# Side-chain substitutions in a minibinder against catalase

The target is a protein from Bacillota listed as a catalase, and the sequence used here may represent a single domain. The site of interest lies on helices near the start of that chain.

Target sequence: MNLLQKTIKHFCLITRHKWVVFKLCCKVGEVKRGLLHDLSKYSWTEFSESVKYYNGTRSPIRECKEKNGYSKAWLHHKGRNKHHTEYWYDTNAPEPTPIMPYEYVAEMLCDKMAAGIIYQGKKWTKEYELSYWLKEKDKVLVNPKIKDLVTECMTQVAEKGINAVYTKKNFKELYKKYCS

The starting design is a helical minibinder of 76 residues: DDDLAELMVALLVEFGDADSDGDFDGAVASLQRKASSPGASPEARGAAIMFDVMKAFDPEFYEEVRQAYERRRRRQ

The predicted pose of the binder on its target:
Amino acid sequence: MNLLQKTIKHFCLITRHKWVVFKLCCKVGEVKRGLLHDLSKYSWTEFSESVKYYNGTRSPIRECKEKNGYSKAWLHHKGRNKHHTEYWYDTNAPEPTPIMPYEYVAEMLCDKMAAGIIYQGKKWTKEYELSYWLKEKDKVLVNPKIKDLVTECMTQVAEKGINAVYTKKNFKELYKKYCS
Amino acid sequence: DDDLAELMVALLVEFGDADSDGDFDGAVASLQRKASSPGASPEARGAAIMFDVMKAFDPEFYEEVRQAYERRRRRQ
């Protein structure tokens, strides 16, 4: 795959992902978070690295980390995107994993669902996100209450499908149940 | 769906120049010009991207948004 092909394919991938996140954010009443989601991926810092490491089978950031030990695109991204748990972690704080604000939890749930939909394509099922999350949750550095919230959300999706779960009312209730 | 199309029209009105433009294509062009300016808000830039994405990836839905916008214009 040549550089032009990688550029076009990466642009289409991040843009399609943003569109799916935007639609989900609108369903849960977080239009502003959807508009702002991942704008930093269009910056030179993040876009140029991701084109270089684009292969079509997995995240360019993951490829870069495996080849070079770290990713400048990732460091730039996590420092600018409060919907990532890594934005909120501080080992030097008395409370190293504070509870994330609601709008960023909602965006994170939309981002996780969109990523699964895009990368699984036709293989995606309503059970997929729960199964993926259960494999990964012990590796995630985030407040335990947020972990329980994500687990409940994905359990509801596995039972009822996205449309029944991704609503403003249900997201407000989930946050109140686990984080208030 | 109808709720999302109405939302896209509302974004176009808010971040575009709906009062000065005659049709949907003019309003979208105004949004793109405003979003390209150095002073554009991140929300305006996000909205412009969503209109480009919708046109490219969901042209049938883009047409639904156009029709919703034109119905709004006819009421004026």

All structures and binding outcomes described here are computational estimates, and none has been measured. Each mutant is built from the best design so far and compared with it.

## M50H and F57M

Q: What happens when the binder's Met50 becomes histidine and its Phe57 becomes methionine, both in helix 3?

A: Predicted binding is essentially unchanged, so the starting design stays. Neither version can be placed reliably on the target, which leaves no contacts to compare and says little about either substitution alone.

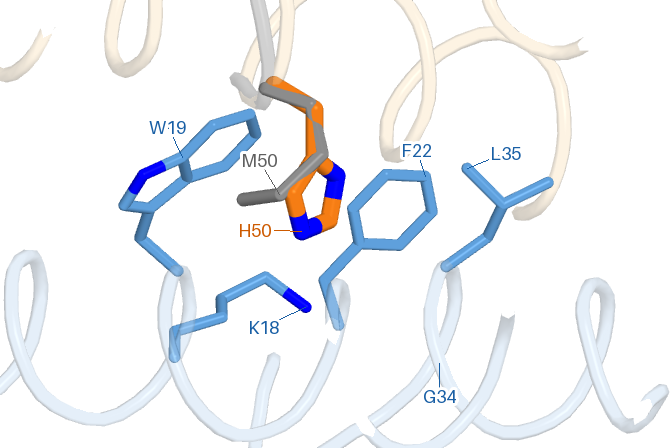
M50H is shown with target Lys18, Trp19, Phe22, Gly34 and Leu35, with the old side chain in gray, the new one in orange and target residues in blue. Dashes in these pictures mark polar contacts in a single prediction; a bond that most other predictions lack is treated as absent in the text.

## F61L

Q: How does the binder fare with leucine in place of the aromatic Phe61 in helix 4?

A: Predicted binding is reduced, and the substitution is dropped. The binder's position is uncertain both before and after, so contacts cannot explain the decline.

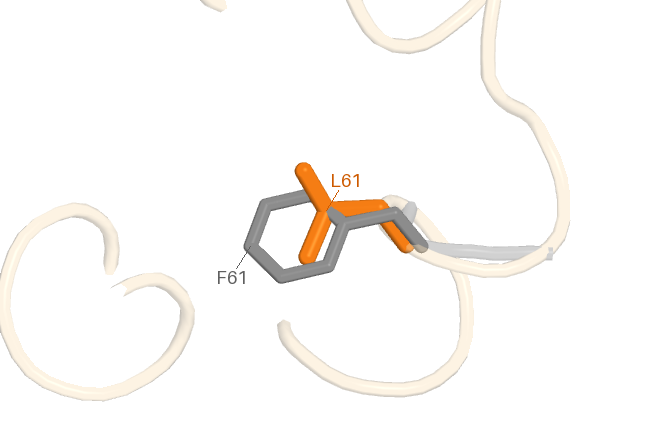
F61L is shown with the old binder overlaid on the new pose and no target residue near enough to draw.

## M8L and I49M

Q: What follows from changing binder Met8 in helix 1 to leucine and Ile49 in helix 3 to methionine?

A: Predicted binding is improved, and this mutant becomes the best design so far. The binder now takes a well-defined position, with its Leu8 against target Phe22 and its Met49 against target Lys18 and Tyr42. Leucine plausibly suits the aromatic surface, while flexible methionine may fit along the lysine's carbon chain and the tyrosine ring. Because the substitutions arrive together, neither can be given the credit alone.

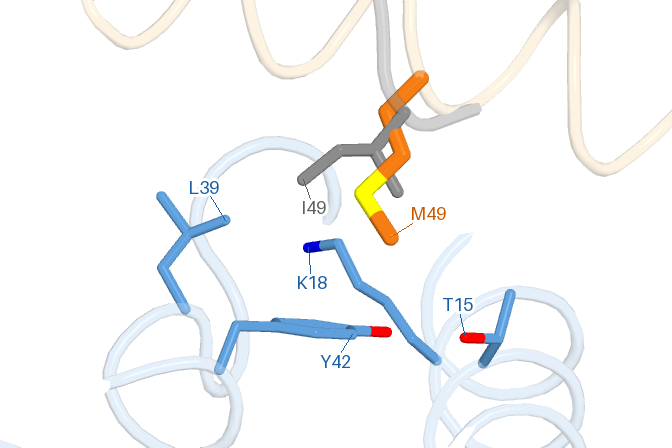
I49M is shown among target Thr15, Lys18, Leu39 and Tyr42.

## L11V

Q: What is the effect of shortening binder Leu11, in helix 1, to valine?

A: The mutant has reduced predicted binding, so leucine stays. Leu11 rests against target Phe22 and Val31, whereas valine only grazes Val31. Being a carbon shorter, it probably cannot reach far enough into this nonpolar patch.

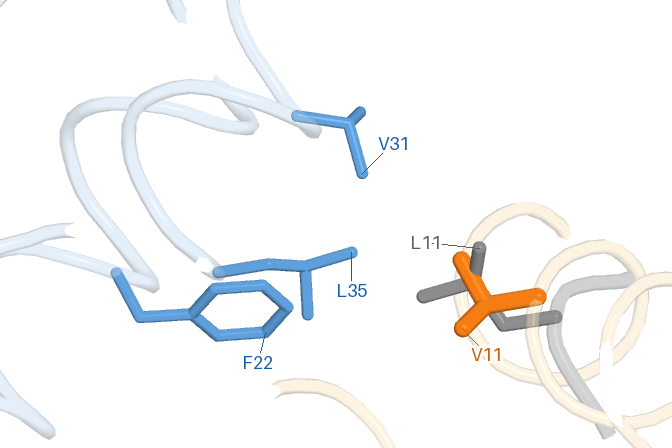
L11V appears beside target Phe22, Val31 and Leu35.

## L7I

Q: Does it matter if binder Leu7, in helix 1, becomes its isomer isoleucine?

A: Yes, predicted binding is improved, and Ile7 is carried forward. Both side chains meet target Cys26 and Val31, while elsewhere binder Asp58 loses its contact with target Trp19. Branching closer to the backbone may give a better local fit, but the contacts do not account for the gain.

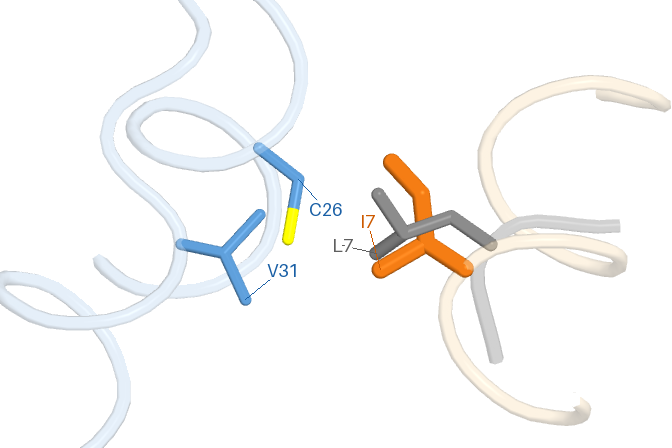
L7I is shown next to target Cys26 and Val31.

## L11R and M49A

Q: What comes of replacing binder Leu11 with arginine and Met49 with alanine?

A: Predicted binding is sharply reduced, and both substitutions are discarded. Beforehand, Leu11 lies against target Phe22, Val31 and Leu35, and Met49 against target Lys18 and Tyr42. Afterwards the binder has no dependable placement. A charge in a nonpolar patch and the loss of methionine's reach could each be costly, but their effects cannot be separated here.

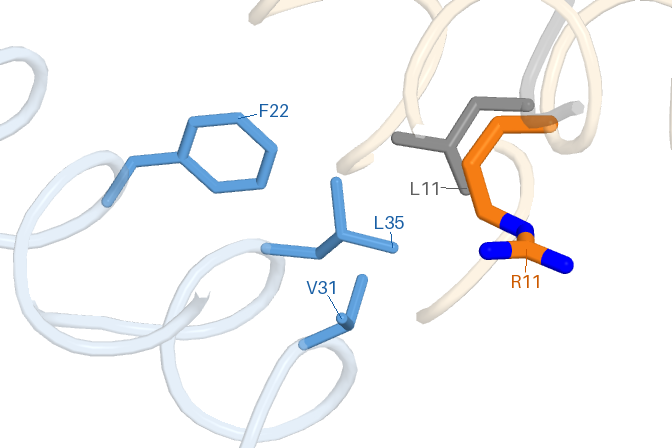
L11R is drawn with target Phe22, Val31 and Leu35.

## V53I

Q: How does the design respond when binder Val53, in helix 3, grows into isoleucine?

A: Improved predicted binding makes this the best design so far. Valine contacts target Thr15 and Trp19, and isoleucine also reaches Lys18. Binder Asp58 now leans on target Trp19 and forms a hydrogen bond with it, although binder Glu43 loses touch with target Leu36. The gain could come from the added carbon, the adjustments around it, or both.

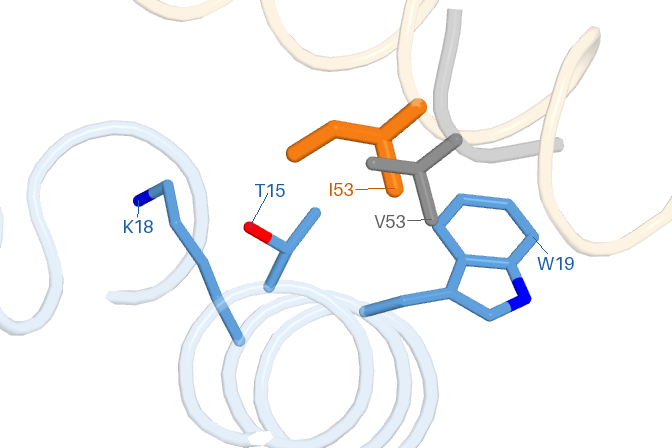
V53I appears with target Thr15, Lys18 and Trp19.

## F57L

Q: What does leucine do in place of the binder's Phe57, at the end of helix 3?

A: It leaves predicted binding about unchanged, and Phe57 is retained. The ring lies against target Cys12, Thr15 and Arg16. Leucine keeps Thr15 and Arg16 and trades Cys12 for Trp19, while binder Asp58 loses its hydrogen bond and packing with Trp19. A sizeable nonpolar side chain seems sufficient here, even without a ring.

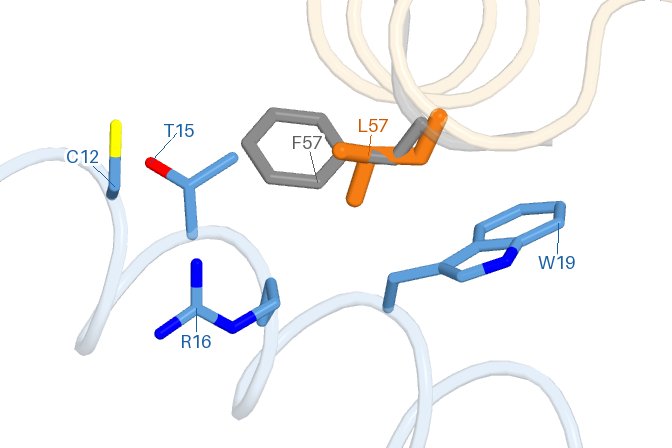
F57L is shown with target Cys12, Thr15, Arg16 and Trp19.

## D58N

Q: What happens when Asp58, in the loop after the binder's helix 3, becomes asparagine?

A: Predicted binding is greatly reduced, so aspartate stays. Asp58 touches target Trp19 and hydrogen-bonds to it, whereas the mutant cannot be positioned with confidence. Asparagine is similar in size but neutral, which suggests that the charge or hydrogen-bond accepting ability of the carboxylate matters. The positive charge of nearby target Lys23 may contribute to this preference.

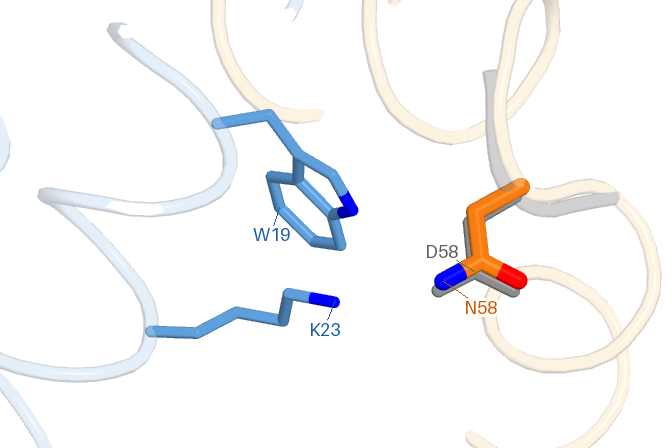
D58N is shown near target Trp19 and Lys23, with the mutant superimposed on the earlier design's pose.

## F57T

Q: How does threonine compare with phenylalanine at binder position 57?

A: Predicted binding is reduced by a wide margin, and the mutant is set aside. The ring's contacts with target Cys12, Thr15 and Arg16 give way to a glancing touch on Trp19. Binder Asp58 also loses its packing and hydrogen bond with Trp19, but that happens with leucine too, at little cost. Threonine's small size, polarity or weaker preference for helices is therefore the likelier cause.

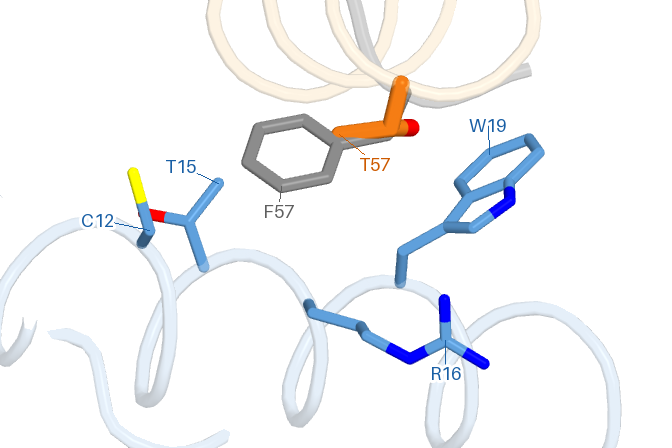
F57T appears alongside target Cys12, Thr15, Arg16 and Trp19.

## I53A

Q: What results from trimming binder Ile53 to alanine?

A: Predicted binding is improved, and Ala53 joins the best design so far. Isoleucine touches target Thr15, Lys18 and Trp19, while alanine touches only Trp19. Binder Glu43 regains target Leu36. Binder Asp58 loses its hydrogen bond to Trp19 but still rests against it, and in this design it forms a salt bridge with target Lys23.

Since isoleucine beats valine and alanine beats isoleucine, size alone is no explanation. Alanine's strong preference for helices, or a small shift in how helix 3 sits, may be responsible.

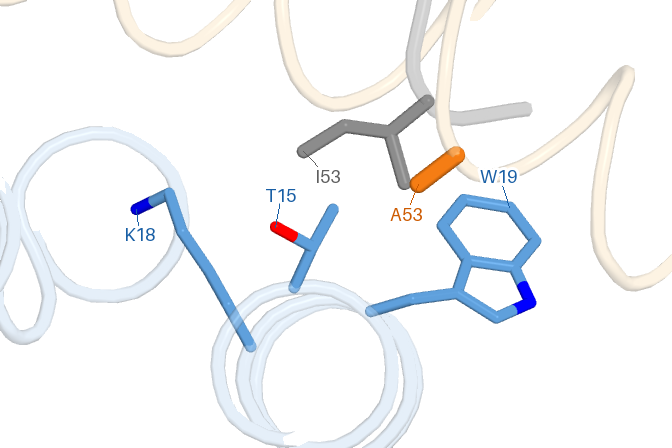
I53A is drawn with target Thr15, Lys18 and Trp19.

## M50Y

Q: What is the outcome of exchanging binder Met50, in helix 3, for tyrosine?

A: Predicted binding is strongly reduced, and methionine is kept. Met50 fits against target Lys18, Trp19 and Phe22. Tyrosine retains these partners, extends to Gly34 and Leu35, and hydrogen-bonds to Lys18 and the backbone of Gly34. The added contacts do not explain the loss. Perhaps the rigid ring strains the fit, or burying its hydroxyl costs more than the new bonds repay.

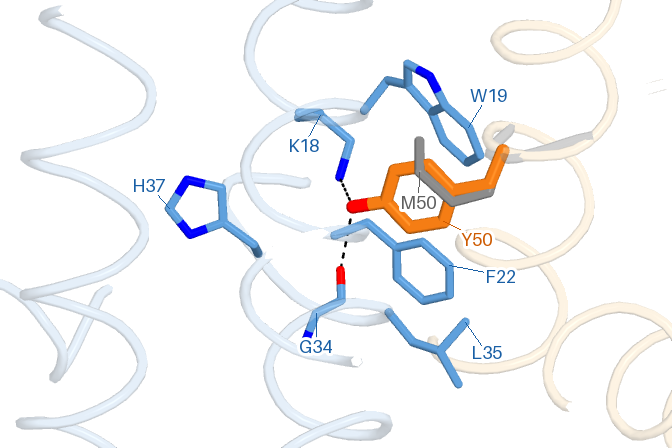
M50Y is shown among target Lys18, Trp19, Phe22, Gly34, Leu35 and His37.

## A53G and D58A

Q: How does the binder fare when Ala53 becomes glycine and the loop residue Asp58 becomes alanine?

A: Its predicted binding is far reduced, and neither substitution is kept. Both original residues touch target Trp19, and Asp58 pairs with target Lys23, but the mutant has no reliable bound arrangement. Glycine may loosen the helix, while alanine removes the carboxylate. The result is consistent with D58N, though it isolates neither substitution.

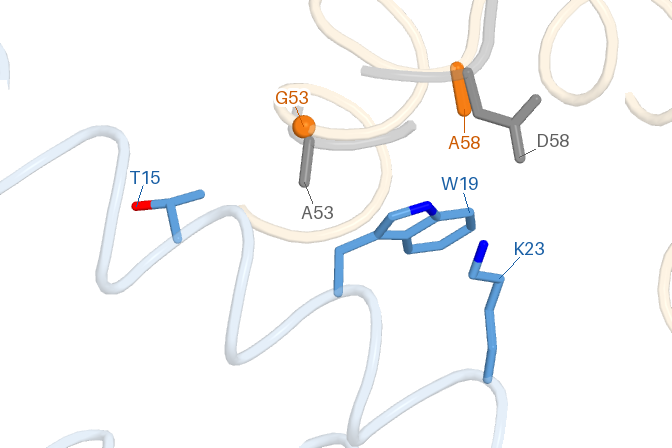
D58A and A53G are shown with target Thr15, Trp19 and Lys23, with the mutant overlaid on the earlier design's pose.

## L11Y

Q: What happens with tyrosine in place of the binder's Leu11?

A: Predicted binding is markedly reduced, so Leu11 remains. Tyrosine still meets target Val31 and Leu35 but loses Phe22, and binder Met49 loses its contact with target Leu39. The bulky, polar-tipped ring may disturb the surrounding fit. Together with the valine result, this suggests a patch well matched to leucine's size and shape.

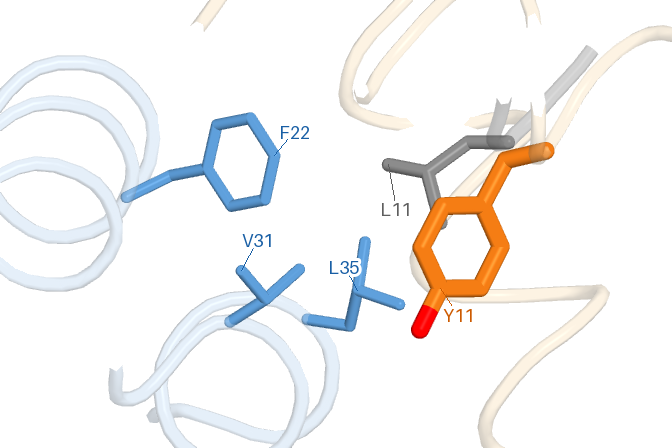
L11Y appears with target Phe22, Val31 and Leu35.

## F57L with Ala53 present

Q: How does replacing binder Phe57 with leucine turn out now that position 53 is alanine?

A: Predicted binding is again roughly unchanged, and Phe57 stays. Leucine contacts target Arg16 and Trp19, where the ring contacts Cys12, Thr15 and Arg16. Binder Asp58 loses both its packing against Trp19 and its salt bridge to target Lys23. Leucine's own contact with Trp19 may compensate, and the salt bridge appears not to be essential in every setting.

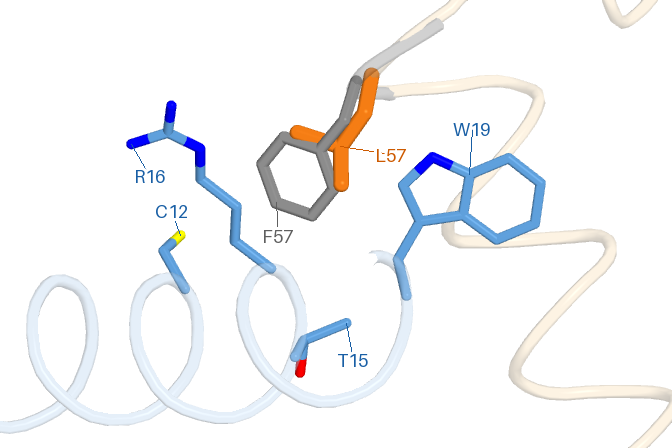
F57L is drawn beside target Cys12, Thr15, Arg16 and Trp19.

## K34R and A53I

Q: What follows when binder Lys34, in helix 2, becomes arginine and Ala53 returns to isoleucine?

A: The pair gives reduced predicted binding and is not adopted. Neither lysine nor arginine at position 34 makes lasting contact with the target. Ile53 keeps target Trp19 and adds Thr15, but binder Glu43 again loses target Leu36. The earlier comparison of isoleucine with alanine points to position 53, although an effect of Arg34 cannot be excluded.

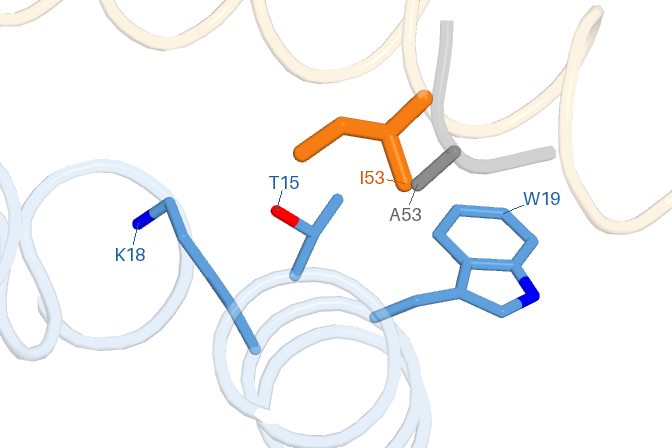
A53I is shown with target Thr15, Lys18 and Trp19.

## The resulting design: L7I, M8L, I49M and V53A

The best design overall is the one produced by the I53A substitution: DDDLAEILVALLVEFGDADSDGDFDGAVASLQRKASSPGASPEARGAAMMFDAMKAFDPEFYEEVRQAYERRRRRQ

Its predicted binding is greatly improved over that of the starting design, and its interface is modelled with confidence.

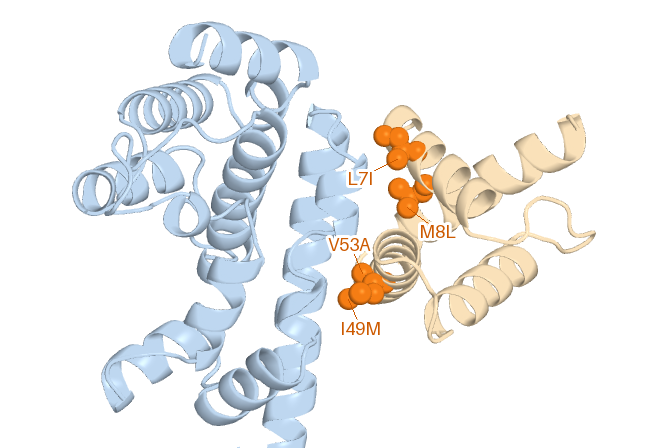
The whole final complex is shown with the target in pale blue, the binder in pale orange and the side chains that differ from the start as orange spheres.

## What this target wants from a binder

The predictions favor a largely nonpolar binder face built around target Trp19 and Phe22. In helix 1, they favor medium-sized aliphatic side chains: Ile7 against target Cys26 and Val31, Leu8 against Phe22, and Leu11 across Phe22, Val31 and Leu35. Binder Leu4 also contacts target Lys23 and Cys26, though no alternative is tested.

In helix 3, they favor flexible methionines, with Met49 reaching target Lys18, Leu39 and Tyr42, and Met50 meeting Lys18, Trp19 and Phe22. Alanine does best among the residues tried at binder position 53, while position 57 accepts phenylalanine or leucine. Beyond the helix, aspartate is preferred at 58, near target Trp19 and Lys23, and phenylalanine at 61, which touches Trp19 in the final model. Binder Met54 also meets Trp19, and Glu43 touches target Leu36 and forms a salt bridge with Lys32, but neither is varied.

The predictions argue against valine or tyrosine at binder position 11, tyrosine at 50, threonine at 57, asparagine at 58 and leucine at 61, as well as L11R with M49A and A53G with D58A. Overall, they favor side chains of suitable shape and chemistry over those that simply touch more of the target.